The target is the plasmid stabilization system protein ParE from Acidaminobacter.

Target sequence: MDNTFTIEYLPLAEEDIKTIFDYIRIDDPNTAVKILDQFDKKIDLLTNFPYMGAVPRDPYIAQMKYRFLVVETFLVFYVVMEELNKVEIRRVFNSKQKYDAFL

Starting antibody Fv, numbered sequentially along each chain: VH: EVQLQQSGAELVRAGSSVKMSCKASGYTFTNKAINWVKQRPGQGLEWIGYIRPSNGETKYNEKFKGKTTLTVDKSSSTAYMQLRSLTSEDSAVYFCARGLRRILPDPFDYWGQGTTLTVSS VL: DIQMTQTTSSLSASLGDRVTISCRASQDIDGYLNWYQQKPDGTVKLLIYYASILHSGVPSRFSGSGSGTDYSLTISNLEQEDIATYFCQQSYELPLTFGGGTKLEIK

Backbone model:
């Protein structure tokens, strides 16, 4: 009962996902929707398994308590706020992006 | 199965307030916004606003600011809409509806059955 | 606010017909257009979202198309249960706004 977490998105994470959706749907609206479904499905797992994401190898990012999920070619960066029973989705990047400067 | 069960019809006097409810089941209540929609006969549908149950954040159609207060009770998975200073213009069917996703402008994928409000002079 | 216009308020057709319901936005809404069906008993269901994506469980005889300011809902092979009022709705920006509805009847 007490091990479930509430999922919250930062506005920047919402913008990241919207940008991805808008880019893909130009050529393939159905694939764009499927990717949103995959984001939702994987992020919803954090409700019960907040620590399932990988820890980044960069020590600075790891010290900030970031974890990430992999969805297709995208990385979903989040933090777990245990005292609030909350998972905060912070950013979403393509795996080839140089994302450490933007966290 | 996702369901939004709304409270029963209301008959109220002009000038008073009313609070109606929308009980959600079949999904994690805090993951989706709850929208409210007004339908008068022959007037079509008007979006009133939404509330995000996770943090209580609200957005209102400017037309309904001052008239409407949206709240949630997470422990009972219930959203509420209060209408104040009622007039005959407030007589309508009111729907609650779930937003498909938090992260994009949402279609409403599940709707409650509607609550009929009749305001008597 | 973005105004959504459904110029046809009522439409009469025969079983098996192909019908098209139009919706126009007062500005470009970039495909953020949804279609809802309201049955005579008042129940409302999502049919189409993002202009062309069929919602789960909706029959394939429903389809949506359009871009920019002009959108349409097409029902092929009209059936008795398709008697309803159909509303478009933009989800491009707040406030969310609906078209006036198109009531479909069977002759």
């Amino acid at each position: 009962m007490d091990n479930t977490f509430t999922i919250e998105y930062l506005p920047l994470a919402e913008e990241d996902i919207k940008t991805i959706f808008d880019y893909i749907r130009i050529d393939d609206p159905n694939t764009a929707v499927k990717i949103l479904d995959q984001f939702d499905k994987k992020i919803d797992l954090l409700t019960n398994f907040p620590y399932m994401g990988a820890v980044p190898r960069d020590p600075y990012i790891a010290q900030m308590k970031y974890r990430f999920l992999v969805v297709e070619t995208f990385l979903v960066f989040y933090v777990v706020m245990e005292e609030l029973n909350k998972v905060e989705i912070r950013r979403v990047f393509n795996s080839k992006q140089k994302y450490d400067a933007f966290l | 199965e996702v369901q939004l069960q709304q409270s029963g019809a209301e008959l109220v006097r002009a000038g008073s307030s009313v609070k109606m409810s929308c009980k959600a089941s079949g999904y994690t209540f805090t993951n989706k916004a709850i929208n409210w929609v007004k339908q008068r006969p022959g007037q079509g549908l008007e979006w009133i606003g939404y509330i995000r149950p996770s943090n209580g954040e609200t957005k209102y159609n400017e037309k309904f600011k001052g008239k409407t207060t949206l709240t949630v009770d997470k422990s009972s998975s219930t959203a509420y809409m209060q209408l104040r200073s009622l007039t005959s213009e407030d007589s309508a069917v009111y729907f609650c509806a779930r937003g498909l996703r938090r992260i994009l402008p949402d279609p409403f994928d599940y709707w409650g059955q509607g609550t009929t409000l009749t305001v008597s002079s | 606010d973005i105004q959504m216009t459904q110029t046809t308020s009522s439409l009469s057709a025969s079983l098996g017909d192909r019908v098209t319901i139009s919706c126009r936005a007062s500005q470009d809404i970039d495909g953020y257009l949804n279609w809802y069906q309201q049955k005579p008993d008042g129940t409302v269901k999502l049919l189409i979202y993002y202009a062309s994506i069929l919602h789960s469980g909706v029959p394939s005889r429903f389809s949506g198309s359009g871009s920019g300011t002009d959108y349409s809902l097409t029902i092929s092979n009209l059936e008795q249960e398709d008697i309803a009022t159909y509303f478009c709705q933009q989800s491009y920006e707040l406030p969310l706004t609906f078209g006036g509805g198109t009531k479909l009847e069977i002759k």

All structures and binding effects here are computed, not measured.

Problem: Heavy Arg101 in CDR-H3 rests on the target's Leu36 and forms salt bridges with its Asp37 and Asp40. What does Arg101 to Ile do?

Solution: Computed binding goes down sharply, so the starting design remains the baseline. Isoleucine still meets target Leu36, but probably leaves the aspartates wanting a polar partner.

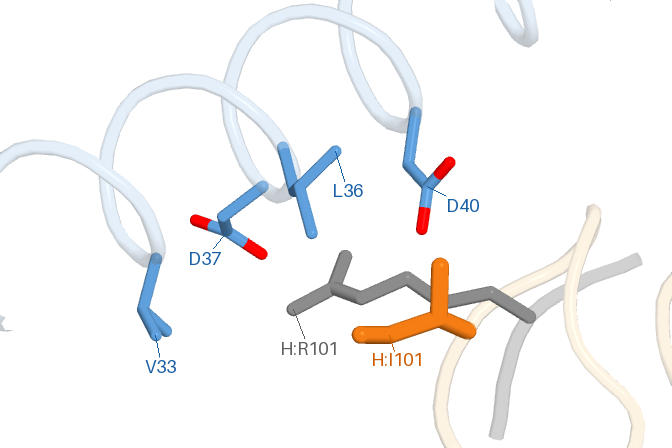
Heavy Arg101 to Ile near target Leu36, Asp37 and Asp40, with the old side chain gray, the new orange and target residues blue. Throughout, dashed lines are the polar contacts of just the one model drawn; the text follows the consensus of the predictions, so the two can differ.

Problem: Heavy Gly99 in CDR-H3 has no steady contact with the target. How does Gly99 to Ser fare?

Solution: The edit is predicted to be neutral and is not kept. Serine makes no lasting contact either.

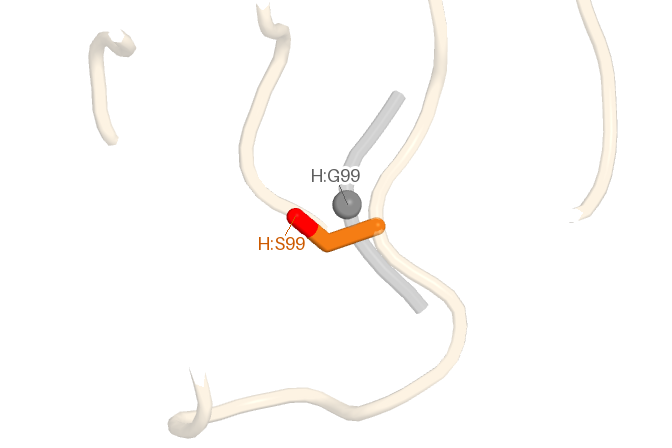
Heavy Gly99 to Ser, with no target residue close enough to draw.

Problem: Heavy Arg102 lies against target Tyr9, and heavy Ile103 against target Glu14 and Ile17. What follows from Arg102 to Ala with Ile103 to Val?

Solution: Computed binding goes up, and this becomes the baseline. Alanine retains the contact with target Tyr9, while valine adds that ring to the isoleucine's partners. Smaller side chains may seat CDR-H3 better, though neither edit is tested alone.

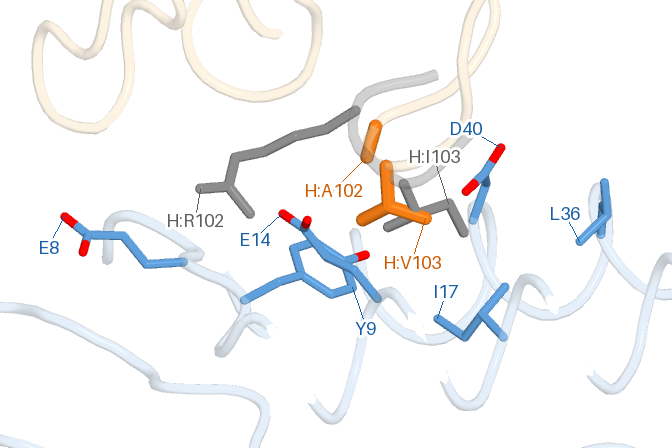
Heavy Arg102 to Ala and Ile103 to Val near target Tyr9, Glu14 and Ile17.

Problem: Light Asp30 makes a salt bridge and a backbone hydrogen bond with target Arg25, close to the like-charged target Asp22. Light Tyr50 covers target Phe21 and Val33. What about Asp30 to Glu with Tyr50 to Arg?

Solution: A large predicted loss rules the pair out. The antibody shifts, with glutamate only grazing target Arg25, and arginine leaving target Phe21 to hydrogen-bond with target Asn30. Lost charge pairing and aromatic packing may both matter.

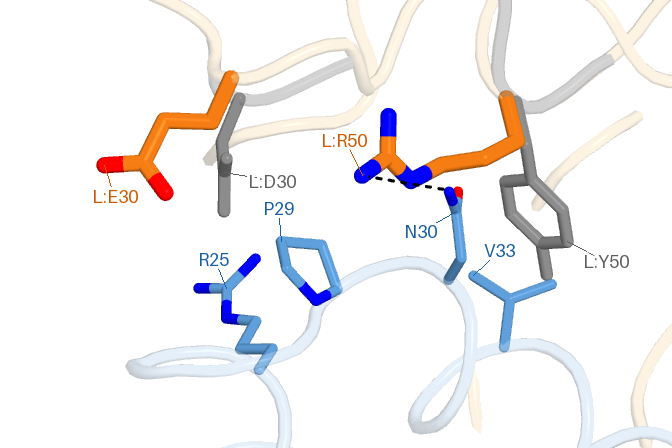
Light Asp30 to Glu and Tyr50 to Arg near target Arg25, Asn30 and Val33, with the old binder laid onto the new pose.

Problem: With light Asp30 again on target Arg25 and light Tyr50 on target Phe21 and Val33, what do Asp30 to Ala and Tyr50 to Asn bring?

Solution: They are predicted to be strongly deleterious and are dropped. Alanine keeps the backbone bond but cannot form the salt bridge. Asparagine hardly reaches target Phe21 and is probably too small and polar for this hydrophobic patch.

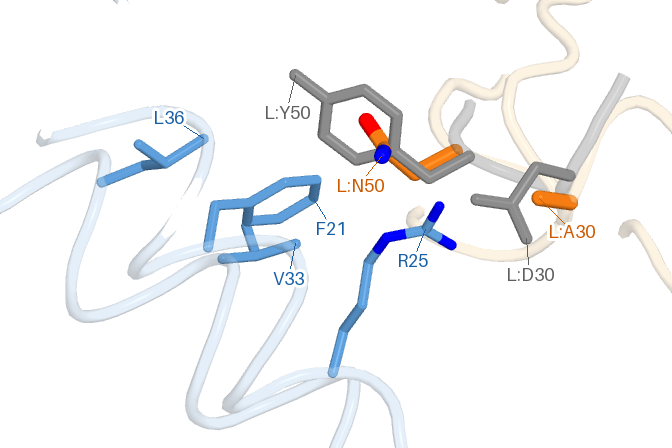
Light Asp30 to Ala and Tyr50 to Asn near target Phe21, Arg25 and Val33.

Problem: Heavy Ser54 skims the target's strand from Thr6 to Glu8. Light Tyr32 leans on target Phe21 and Arg25 and hydrogen-bonds to target Asp22. What happens with Ser54 to Leu and Tyr32 to Arg?

Solution: Computed binding falls steeply, and the baseline stands. The complex cannot be placed reliably, so the new contacts are unknown. Replacing a ring with a positive charge beside target Arg25 is one possible cause.

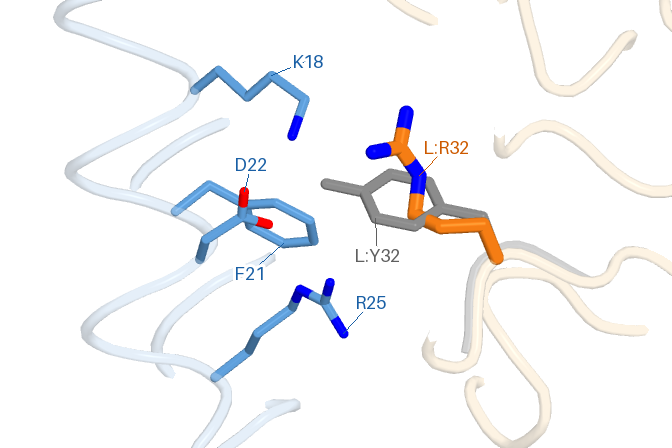
Light Tyr32 to Arg near target Phe21, Asp22 and Arg25, with the variant laid onto the earlier pose.

Problem: Heavy Lys32 in CDR-H1 makes no lasting contact with the target. Does Lys32 to Arg matter?

Solution: This step is a predicted gain and gives the new baseline. Arginine forms a salt bridge with target Asp44, which loses its hydrogen bond to heavy Asn31. The longer reach and broad charged tip of arginine likely suit this acidic helix.

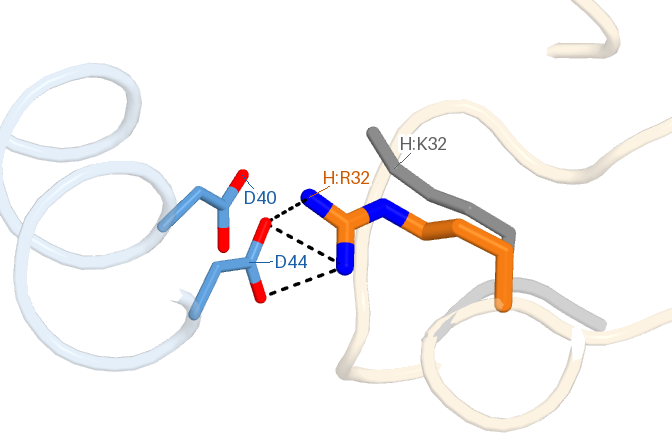
Heavy Lys32 to Arg near target Asp40 and Asp44.

Problem: Heavy Asn55 touches target Glu8, and heavy Ala102 touches target Tyr9. How do Asn55 to Tyr and Ala102 to Gly compare?

Solution: Computed binding holds level, and neither is adopted. Tyrosine stays on target Glu8, while glycine trades the Tyr9 contact for a backbone hydrogen bond to target Asp40, perhaps an even exchange.

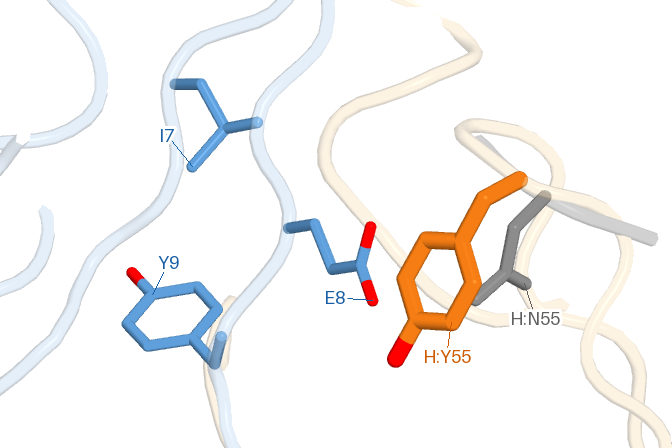
Heavy Asn55 to Tyr near target Ile7, Glu8 and Tyr9.

Problem: Heavy Ser54 only brushes the target's strand, and heavy Asp106 has no steady contact. What comes of Ser54 to Asn with Asp106 to Gly?

Solution: The pair is predicted to be beneficial and enters the baseline. Asparagine hydrogen-bonds to the backbone of target Ile7, and heavy Leu104 settles onto target Lys18 and Phe21. Glycine makes no steady contact but may let CDR-H3 relax; the contributions cannot be separated.

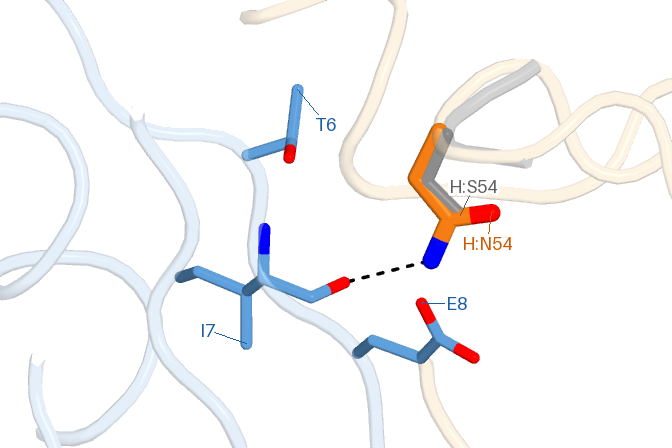
Heavy Ser54 to Asn near target Thr6, Ile7 and Glu8.

Problem: Heavy Ala102 sits against target Tyr9. What is the effect of Ala102 to Asn?

Solution: Computed binding goes down, so alanine stays. Asparagine hydrogen-bonds to target Tyr9 and Asp44, while heavy Thr30 leaves target Thr6. The added bonds may not repay the cost of burying a larger polar group.

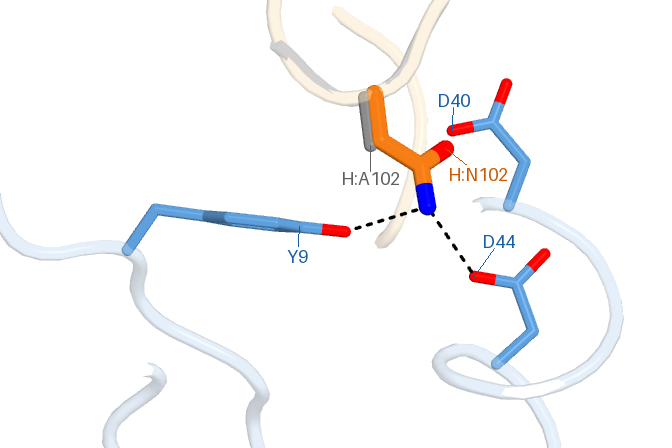
Heavy Ala102 to Asn near target Tyr9, Asp40 and Asp44.

Problem: Heavy Asn31 touches target Asp44 and hydrogen-bonds to target Thr47, while heavy Asn55 hydrogen-bonds to target Glu8. What do Asn31 to His and Asn55 to Lys do?

Solution: The step is predicted to be damaging and is set aside. Histidine bonds to target Tyr9 and Asp44, but the salt bridge from heavy Arg32 disappears, and lysine merely rests on target Glu8. The new contacts may displace more useful ones.

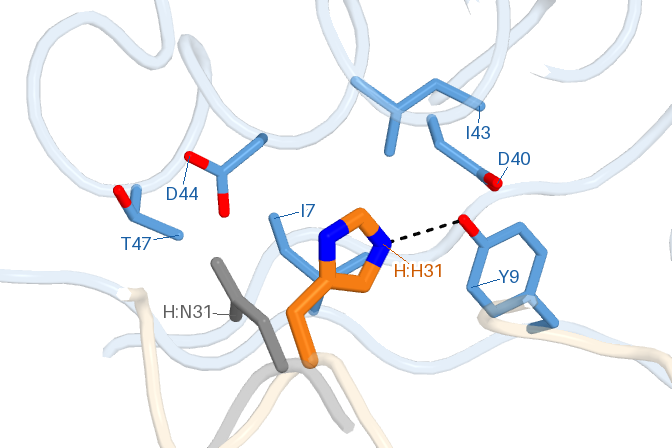
Heavy Asn31 to His near target Tyr9, Asp44 and Thr47.

Problem: Heavy Asn31 meets target Asp44 and Thr47, and heavy Val103 meets target Tyr9 and Glu14. How does Asn31 to Lys with Val103 to Leu turn out?

Solution: The predicted loss is large, and both are discarded. Lysine gives up the bond to target Thr47 without gaining a salt bridge. Leucine reaches target Ile17, but heavy Ala102 comes off target Tyr9, suggesting that the extra bulk unseats the loop.

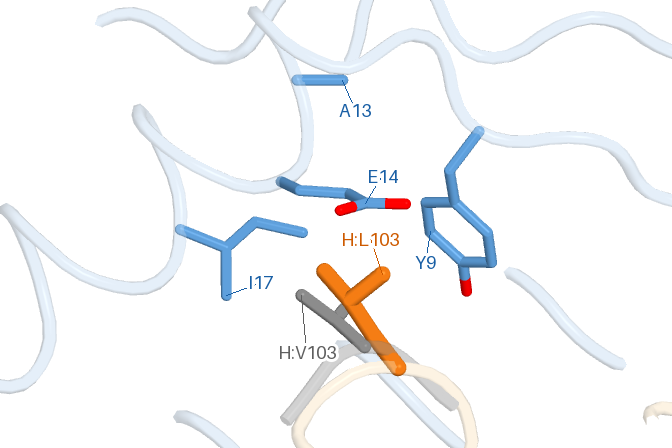
Heavy Val103 to Leu near target Tyr9, Glu14 and Ile17.

Problem: Heavy Leu100 grazes target Asp40. What does Leu100 to Lys change?

Solution: It is predicted to be tolerated, and the baseline is unchanged. Lysine only skirts target Asp37 and Asp40, apparently too loosely to pair with them.

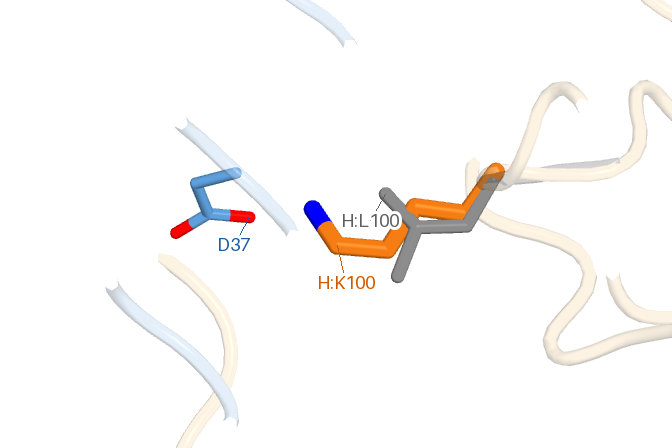
Heavy Leu100 to Lys near target Asp37.

Problem: Heavy Arg52 forms a salt bridge with target Glu14, and light Gly31 scarcely meets target Arg25. What results from Arg52 to Ile with Gly31 to Asp?

Solution: Computed binding goes down, and the pair is left behind. Isoleucine loses hold of the target, and aspartate gains no firm contact. The missing salt bridge is the likelier cause.

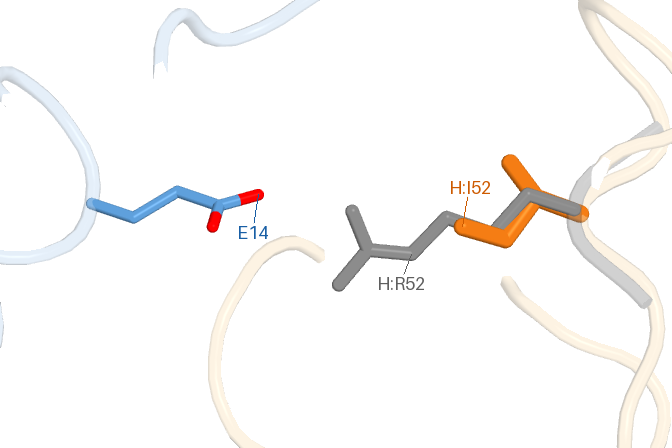
Heavy Arg52 to Ile near target Glu14.

Problem: Heavy Asn54 hydrogen-bonds to the backbone of target Ile7. What happens with Asn54 to Gly?

Solution: The edit is predicted to be neutral, and asparagine remains. Glycine just brushes target Thr6, so the hydrogen bond seems dispensable and may not explain the earlier predicted gain.

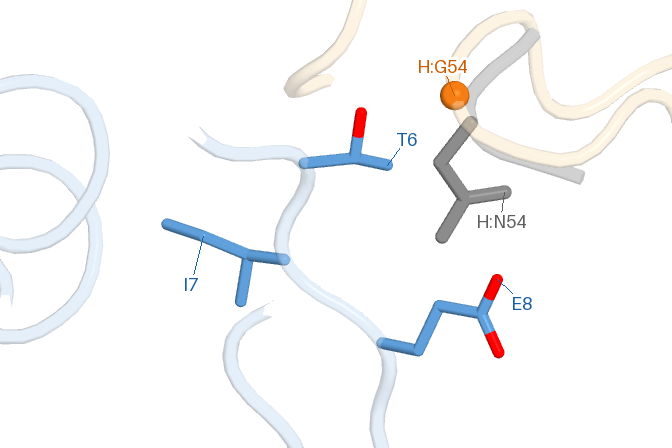
Heavy Asn54 to Gly near target Thr6, Ile7 and Glu8.

Problem: Heavy Ala102 contacts target Tyr9, while light Tyr92 has no steady partner. How do Ala102 to Gln and Tyr92 to Glu fare?

Solution: They bring a predicted loss and are not retained. Glutamate makes no lasting contact. Glutamine bonds to target Tyr9, Asp44 and the Asp40 backbone, while heavy Thr30 again leaves target Thr6. As with asparagine, a larger polar group may crowd this spot.

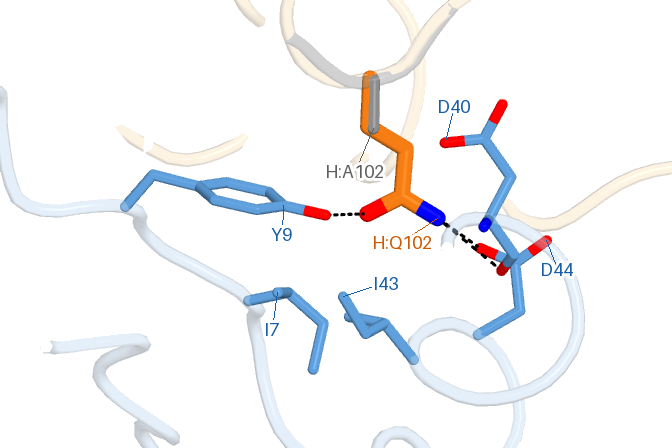
Heavy Ala102 to Gln near target Tyr9, Asp40 and Asp44.

Problem: Heavy Arg101 spans target Leu36, Asp37 and Asp40, and light Ile53 lies on target Pro29, Asn30 and Val33. What about Arg101 to Tyr with Ile53 to Met?

Solution: Computed binding is about the same, so the baseline holds. Methionine keeps the isoleucine's contacts. Tyrosine rests on target Leu36 and hydrogen-bonds to target Asp37, while heavy Arg32 picks up target Asp40, plausibly making up for the lost charge.

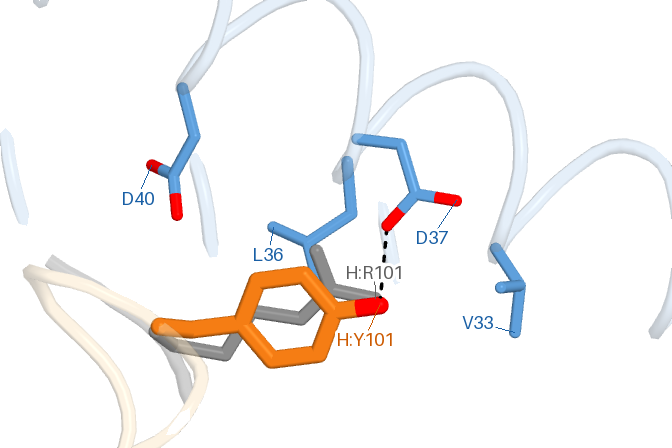
Heavy Arg101 to Tyr near target Leu36, Asp37 and Asp40.

Problem: Heavy Asn54 bonds to the backbone of target Ile7, and heavy Arg101 engages target Leu36, Asp37 and Asp40. What do Asn54 to Lys and Arg101 to Trp do?

Solution: They are predicted to be severely damaging and are rejected. Tryptophan bonds to target Asp37 much as tyrosine does, but lysine barely meets the strand, and heavy Asn55 loses target Glu8. Disruption of CDR-H2 or the larger ring could be responsible.

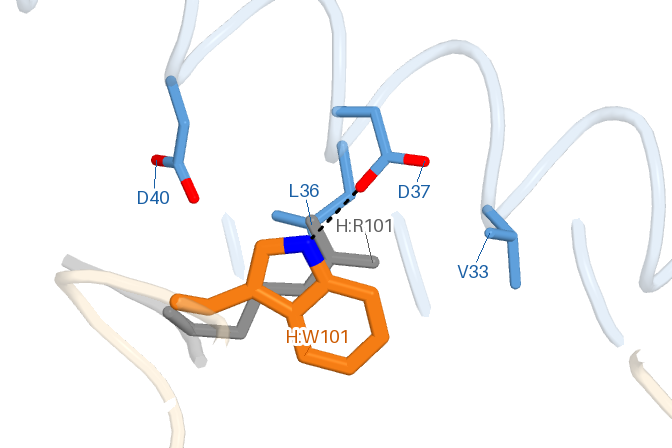
Heavy Arg101 to Trp near target Val33, Leu36, Asp37 and Asp40.

The best design carries heavy Lys32 to Arg, Ser54 to Asn, Arg102 to Ala, Ile103 to Val and Asp106 to Gly, and its predicted binding is far better than at the start.

Final sequence: VH: EVQLQQSGAELVRAGSSVKMSCKASGYTFTNRAINWVKQRPGQGLEWIGYIRPNNGETKYNEKFKGKTTLTVDKSSSTAYMQLRSLTSEDSAVYFCARGLRAVLPGPFDYWGQGTTLTVSS VL: DIQMTQTTSSLSASLGDRVTISCRASQDIDGYLNWYQQKPDGTVKLLIYYASILHSGVPSRFSGSGSGTDYSLTISNLEQEDIATYFCQQSYELPLTFGGGTKLEIK

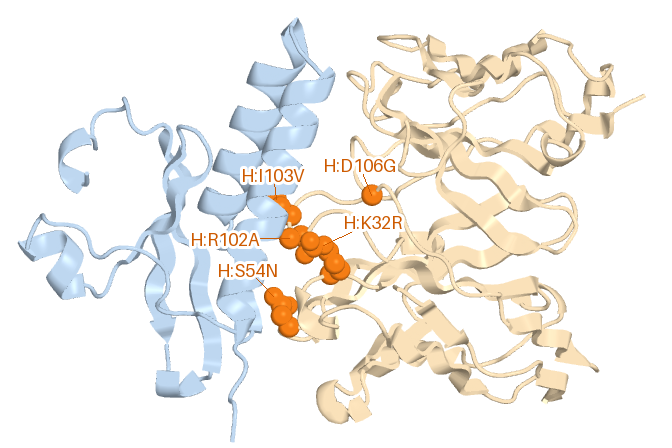
The final complex, with the target pale blue, the binder pale orange and the changed side chains as orange spheres.

The predictions favor arginines facing the target's acidic residues: heavy 32 at Asp44, heavy 52 at Glu14, and heavy 101 at Asp37 and Asp40, where tyrosine also appears acceptable. They favor small side chains at heavy 102 and 103 against target Tyr9, and keeping asparagine at heavy 31. Around target Phe21, Arg25 and Val33, they favor tyrosines at light 32 and 50 and aspartate at light 30, though these are only tested in paired edits. They disfavor isoleucine at heavy 101, larger polar residues at heavy 102 despite their extra hydrogen bonds, and combinations that remove the light-chain rings or put long side chains at heavy 54.